Fitting a helical minibinder to an arginine-rich face of acylphosphatase

A surface rich in arginine poses a mixed chemical problem. Each arginine ends in a charged group that seeks water or hydrogen-bond acceptors, yet its stem can lie against nonpolar side chains. This site on an acylphosphatase from Planctomycetota also contains aromatic rings and a glycine-rich loop, so a 91-residue minibinder must match both charge and shape. All structures and outcomes here come from a computer model, and none is measured in the laboratory.

Target sequence: MMRRRLIYHGRVQGVGFRYTVRSIARRHAVIGWVKNLPEGTVELVVEAEAAEMAGFLADVAARFEGHIDSTDDLSPGDEPLSGFSIRH

Starting binder sequence: LIKKLLKKLRKLVKKLRKLVNKYVGQGDYGDEALAEVQAVMDQAIAVFEEIVEEGANEAEEEESEALMSEAQDLHQKMYFGHKRYKKALAQ

Backbone model:
Amino acid sequence: MMRRRLIYHGRVQGVGFRYTVRSIARRHAVIGWVKNLPEGTVELVVEAEAAEMAGFLADVAARFEGHIDSTDDLSPGDEPLSGFSIRH
Amino acid sequence: LIKKLLKKLRKLVKKLRKLVNKYVGQGDYGDEALAEVQAVMDQAIAVFEEIVEEGANEAEEEESEALMSEAQDLHQKMYFGHKRYKKALAQ
Repeated sequence: MMRRRLIYHGRVQGVGFRYTVRSIARRHAVIGWVKNLPEGTVELVVEAEAAEMAGFLADVAARFEGHIDSTDDLSPGDEPLSGFSIRH
Repeated sequence: LIKKLLKKLRKLVKKLRKLVNKYVGQGDYGDEALAEVQAVMDQAIAVFEEIVEEGANEAEEEESEALMSEAQDLHQKMYFGHKRYKKALAQ
């Protein structure tokens, strides 16, 4: 199990990003959450086995190719996670 | 309630399709064209959020996700066209 905390930069709000990420998450064995941040970015915390993590993140990147300008990889928290949700 | 929301989503995606086809056909990727398309896309996202919150069944989820996939494709045509338009103006 590994946990990643990512900040997506670019045109990532107003394009259905959070709900598409949740949809992709339902096809992978991942848990966590996705949230819009006030500065116009999207924060993603996701936990999964390495292969599922790689597939999940690849699917997200492919769906939003051209929207994502950059991605920050931050220190993940240790909060308990269950399911995959959209936070507001 | 979900059947009403799906009807509304279908209607919004139909509106988005007509609007994007119009602007693409005219070659109009200006600020006003994108803003109009974005407004319809925002409405579609809001309806999709409600469908998810109401707990749609498998068939309802499949339809709403397919509709949103089409909406995203339509929006992307305008978004990338606008990006090219803005780049050309900044030369």

The binder meets the target with its second and third helices. Helix 2 runs past the target's Gly14 to Gly16 loop and Tyr19, while helix 3 stretches from the target's Arg26 to its Arg63 and His67. Each variant is made from the running best and compared with it.

The swap Q76N, in helix 3, ranks lower than the start. The binder's Gln76 rests against the target's His67 and hydrogen-bonds to it, whereas with asparagine the model cannot place the binder reliably. Asparagine keeps the amide but is one methylene shorter, which suggests that reach matters here. Gln76 stays.

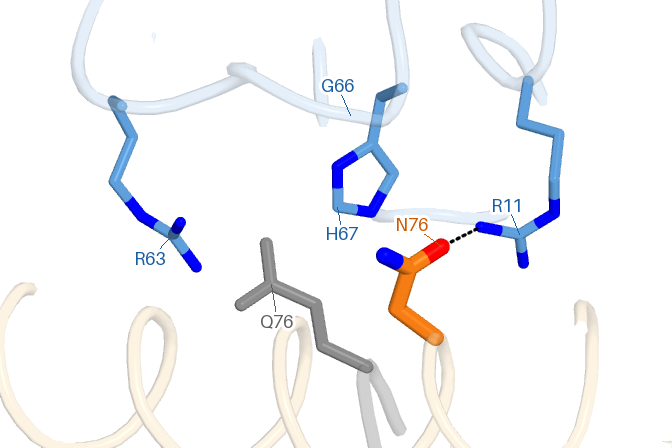
The Q76N swap, with the old side chain gray, the new one orange, and target residues Arg11, Arg63, Gly66 and His67 blue. In every panel, a dashed line is a polar contact in that particular model; only those that persist from model to model count as bonds in the text.

With V52I+E61Q, predicted affinity rises. At binder position 52 in helix 2, isoleucine only grazes the target's Arg22, as valine does. In helix 3, Glu61 gives up a salt bridge to the target's Arg26, but Gln61 hydrogen-bonds to both arginines, and the binder's Glu58 takes up a salt bridge with Arg26. This wider polar network may explain the gain, although neither swap is tested alone. Both are carried forward.

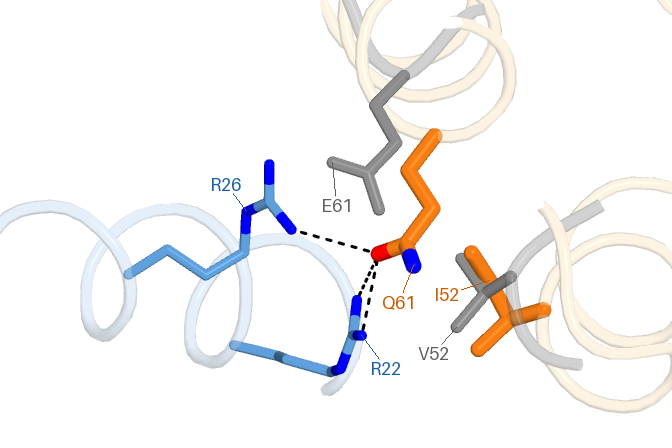
V52I+E61Q beside target residues Arg22 and Arg26.

E62M, in helix 3, is predicted to impair binding and is dropped. The binder's Glu62 has only marginal contact with the target's Arg26, and the methionine variant yields no dependable complex, so direct contacts explain little. A negative charge near this basic patch may help even without close pairing.

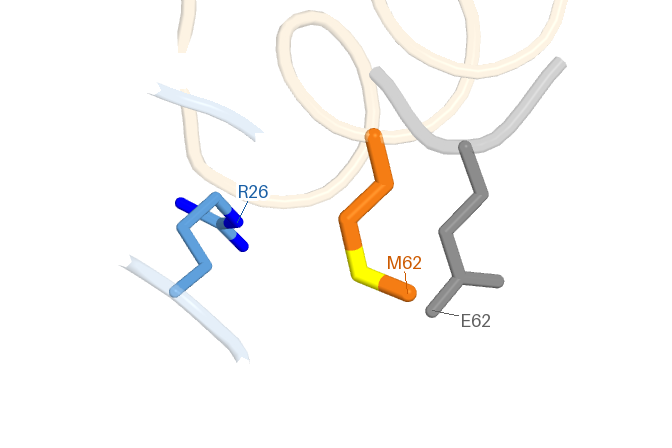
E62M beside the target's Arg26.

Q72V makes the design far more likely to bind, by the model. In helix 3, Gln72 hydrogen-bonds to the target's Thr20, Arg63 and Val15 backbone. Valine makes none of these bonds and instead nestles against the target's Arg63 and Phe64. Elsewhere, the binder's Glu49 loses its salt bridge to the target's Arg18. An amide must shed water to enter an interface, and its new hydrogen bonds do not always repay that cost, so a compact nonpolar group plausibly suits this spot better. Val72 joins the running best.

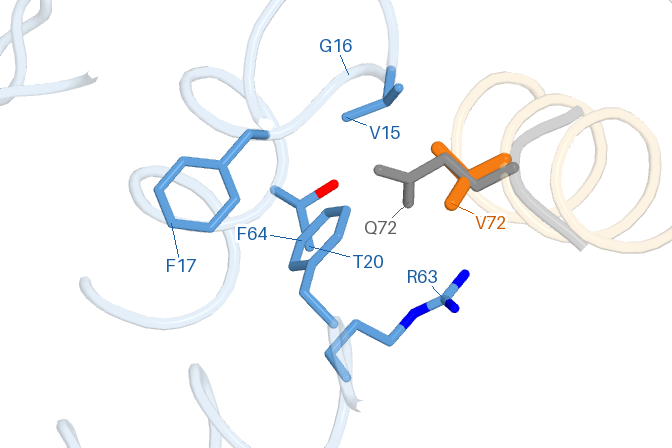
Q72V among target residues Val15, Gly16, Phe17, Thr20, Arg63 and Phe64.

I45N leaves predicted affinity about the same. Ile45, in helix 2, touches the target's Gly14 and Tyr19, and asparagine keeps only the tyrosine contact. The position seems to tolerate a polar group of similar size, but with no gain, Ile45 remains.

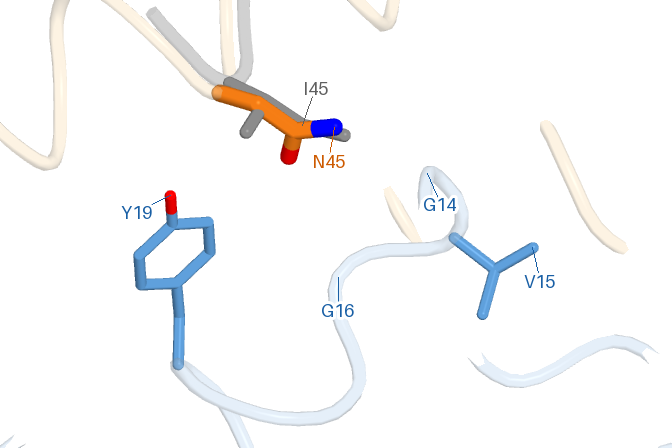
I45N with target residues Gly14, Val15, Gly16 and Tyr19.

The helix 2 pair Q38E+E49T is predicted to destabilize the complex severely. The binder's Gln38 hydrogen-bonds to the target's Arg11 and Gly14 backbone, and its Glu49 to the target's Tyr19 and His88. The variant's placement is uncertain. Glutamate cannot donate a hydrogen bond as glutamine can, and threonine lacks glutamate's reach and charge, so either swap could be responsible. Neither is kept.

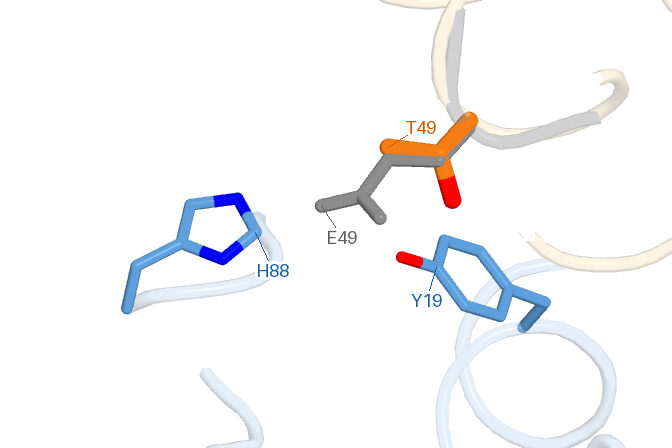
E49T near target residues Tyr19 and His88, with the variant laid onto the earlier design's pose.

D42V+I52K ranks far lower and is also set aside. In helix 2, Asp42 only skims the target's Gly14, while Ile52 now leans on the target's Arg22. The model finds no convincing arrangement for the variant. Lysine would bring positive charge beside an arginine, and losing aspartate makes the binder less negative still. Repulsion is a reasonable guess, but the pair does not isolate it.

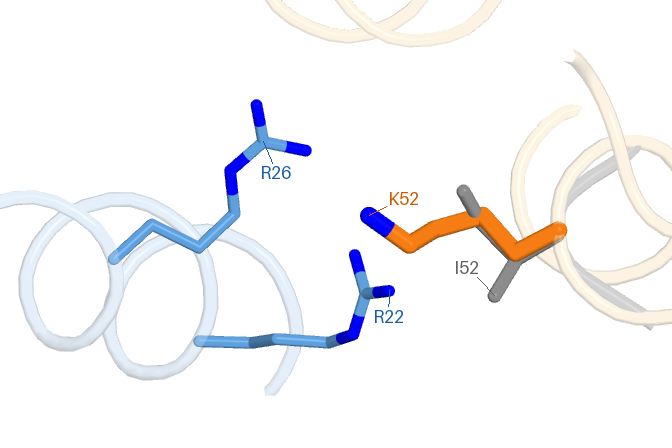
I52K near target residues Arg22 and Arg26, with the variant superimposed on the earlier design's pose.

With F48A, predicted affinity rises sharply. Phenylalanine and alanine at this helix 2 position both contact the target's Tyr19, but their neighbours behave differently. The binder's Glu49 leaves the target's Tyr19 and His88, regains its salt bridge with Arg18 and meets Ile86, while the binder's Ile45 reaches the target's Gly16. The large ring probably crowds Tyr19, and removing it may let the helix settle. Ala48 is carried forward.

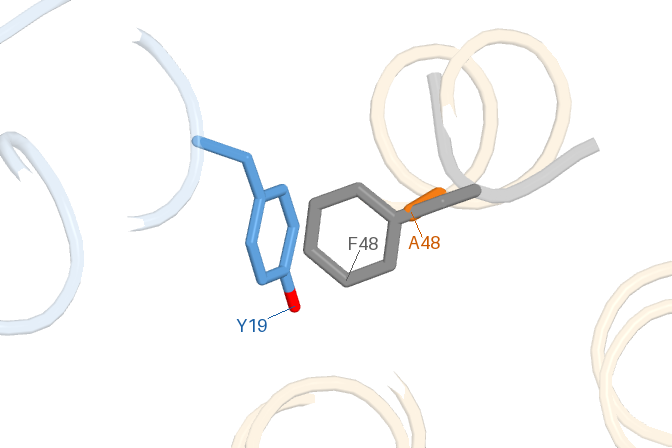
F48A beside the target's Tyr19.

Y79F, in helix 3, is less likely to bind, by the model. Either ring lies against the target's Arg11 and His67, and the binder's Gln76 even adds contact with His67. The contacts do not explain the loss, though the hydroxyl may suit these polar surroundings. Tyr79 is retained.

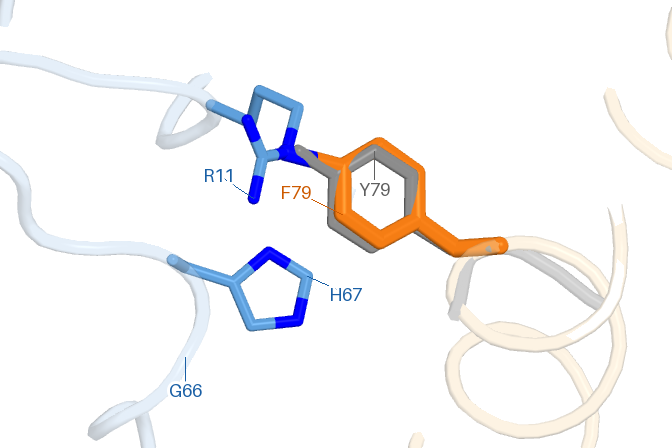
Y79F with target residues Arg11, Gly66 and His67.

I52F is predicted to destabilize the complex. The binder's Ile52 sits against the target's Tyr19 and Arg22, whereas phenylalanine keeps Arg22 and exchanges Tyr19 for Ser85 and Ile86. In helix 3, Ser64 loses a backbone hydrogen bond with the target's Tyr19, and Val72 parts from the target's Phe64. The larger ring appears to disturb the fit some distance away, and Ile52 stays.

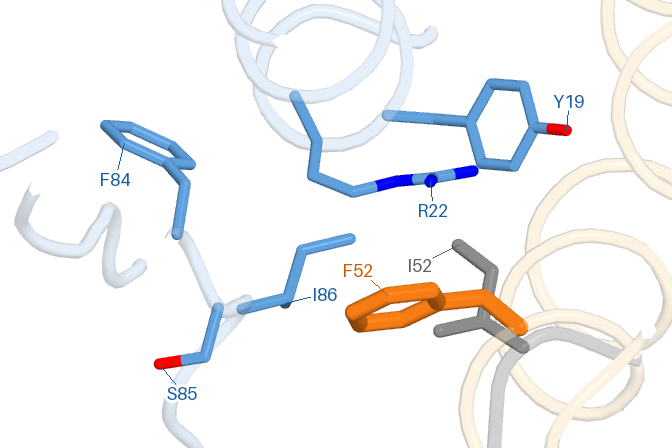
I52F among target residues Tyr19, Arg22, Phe84, Ser85 and Ile86.

D42T ranks level with the running best and is not adopted. The binder's Asp42 has only a glancing contact with the target's Gly14, and threonine finds no consistent partner, although nearby Ile45 picks up the target's Val15. Position 42 seems peripheral, which hints that lysine is the more damaging part of D42V+I52K, though valine itself is not tested alone.

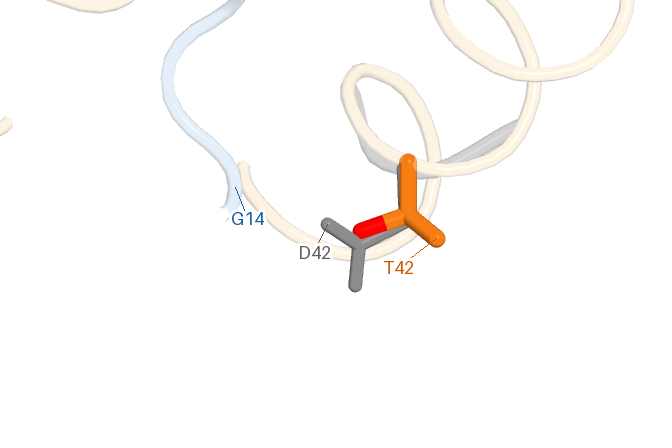
D42T beside the target's Gly14.

M68I has little effect on predicted binding. Both side chains lie against the target's Tyr19 from helix 3, and the loss of the backbone hydrogen bond between the binder's Ser64 and that tyrosine carries no evident net cost. Either nonpolar residue seems adequate, and Met68 remains.

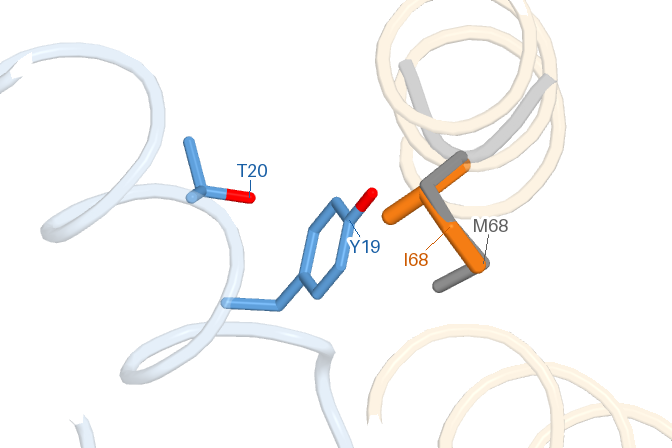
M68I with target residues Tyr19 and Thr20.

E62D is about as likely to bind as the running best, by the model. Where the binder's Glu62 only brushes the target's Arg26, aspartate forms a salt bridge, but the binder's Glu58 loses its own bridge to that arginine. One acidic partner apparently substitutes for another. Together with E62M, this suggests that charge matters more than length here. Glu62 is kept.

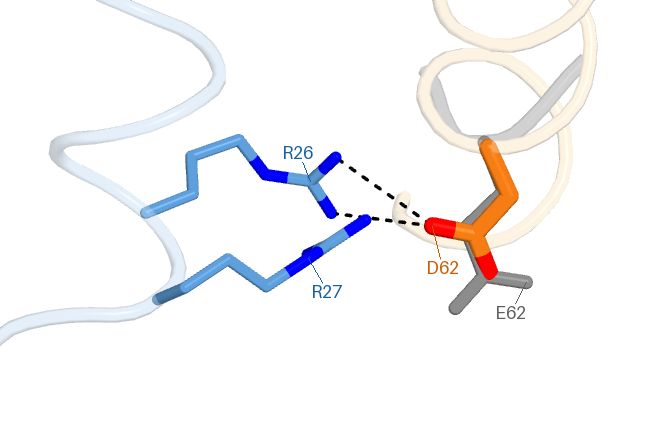
E62D with target residues Arg26 and Arg27.

For A48G+Q76M, predicted affinity holds roughly steady. Glycine at binder position 48 retains little contact with the target's Tyr19. At position 76, glutamine's hydrogen bonds to the target's Arg63 and His67 give way to methionine's nonpolar contacts with Phe64 and His67. Set beside Q76N, this fits a need for length more than for an amide, although the paired swaps could mask each other. Neither is adopted.

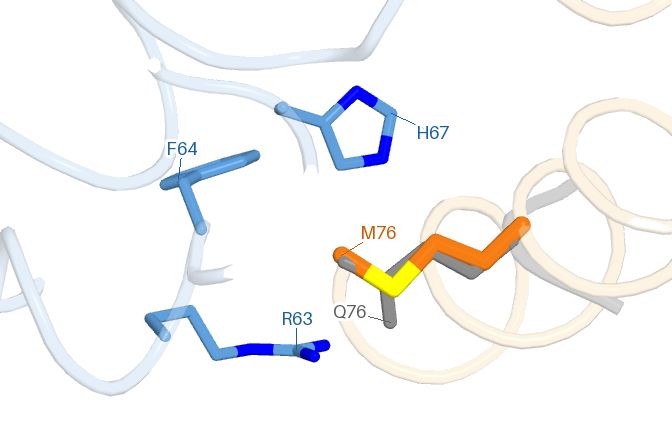
Q76M with target residues Arg63, Phe64 and His67.

F80G lowers predicted affinity. In helix 3, Phe80 covers the target's Gly66 and His67, and glycine makes no lasting contact. Small packing gains at the binder's Ile45 and Gln76 come with lost hydrogen bonds, from Gln38 to the target's Arg11 and from Gln76 to the target's Arg63 and His67 side chains. The ring probably steadies this end of the interface, and glycine may also loosen the helix. Phe80 stays.

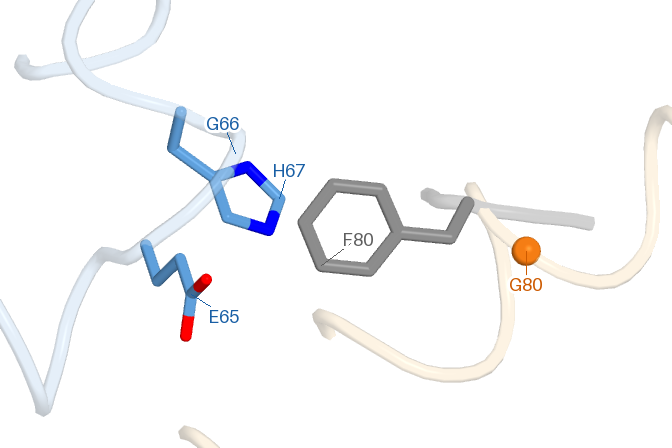
F80G with target residues Glu65, Gly66 and His67.

E65K+D73K, in helix 3, is predicted to impair binding greatly. The binder's Glu65 forms a salt bridge with the target's Arg26 and also engages Tyr19 and Ser23, while the binder's Asp73 pairs with the target's Arg63. With both charges reversed, the model gives no trustworthy complex. Lysines facing arginines would be expected to repel, though the share of each swap is unknown. Both acids are retained.

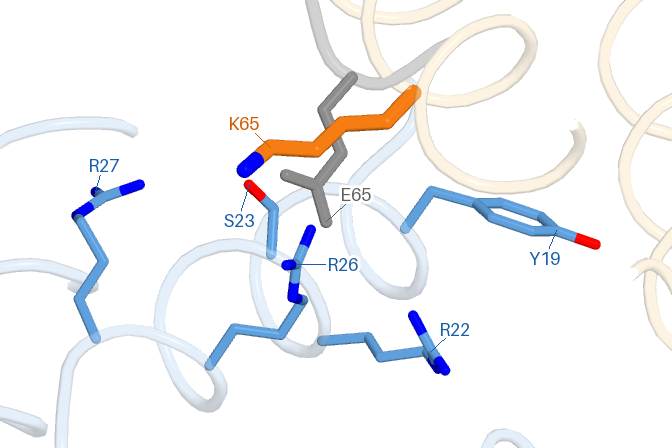
E65K among target residues Tyr19, Arg22, Ser23, Arg26 and Arg27.

A48G alone ranks about the same as the running best. Removing the methyl group weakens contact with the target's Tyr19, while the binder's Ile45 gains contact with the target's Val15. This supports the idea that F48A helps by removing bulk, and it implies that Q76M is also close to neutral. Ala48 remains.

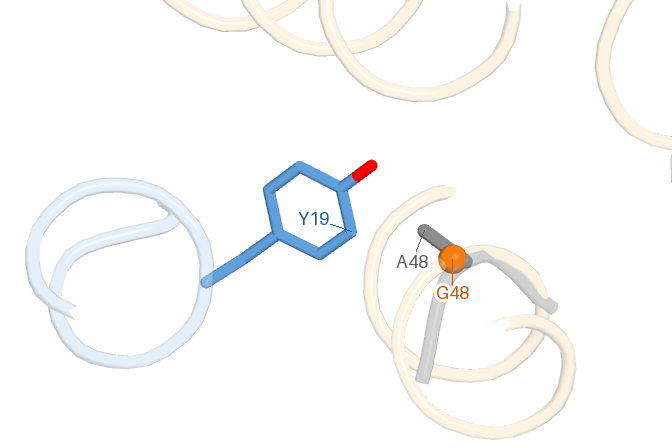
A48G beside the target's Tyr19.

The best design overall carries F48A+V52I+E61Q+Q72V. It ranks far higher than the start, and its interface is predicted with confidence.

Final binder sequence: LIKKLLKKLRKLVKKLRKLVNKYVGQGDYGDEALAEVQAVMDQAIAVAEEIIEEGANEAEQEESEALMSEAVDLHQKMYFGHKRYKKALAQ

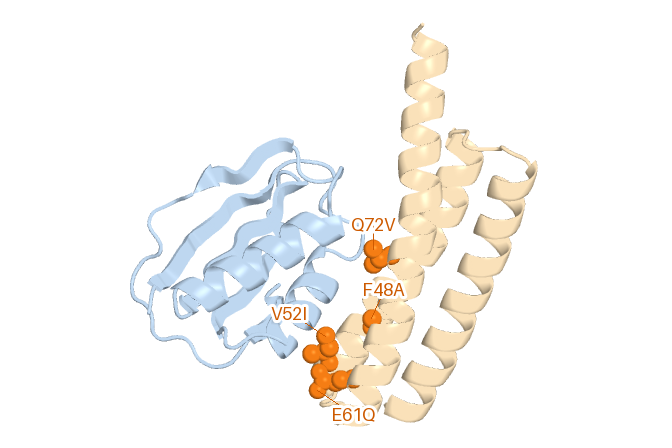
The whole final complex, with the target pale blue, the binder pale orange and the side chains that differ from the start as orange spheres.

The predictions favor, above all, compact side chains at two binder positions: alanine or glycine at 48, facing the target's Tyr19, and nonpolar valine at 72, against the target's Arg63 and Phe64. Around the target's His67, they favor a long side chain at binder position 76, tyrosine at 79 and phenylalanine at 80. Isoleucine suits position 52 better than a bulky ring, while positions 42, 45 and 68 tolerate the single swaps tried.

Opposite the target's arginines, the favored design presents acids at 49, 58, 62, 65 and 73 and glutamines at 38 and 61, although most of that evidence comes from modelled contacts or paired swaps. By these predictions, a binder should avoid lysine facing the arginines, large rings at 48 and 52, loss of the charge at 62, and trimming of the side chains that meet the target's His67.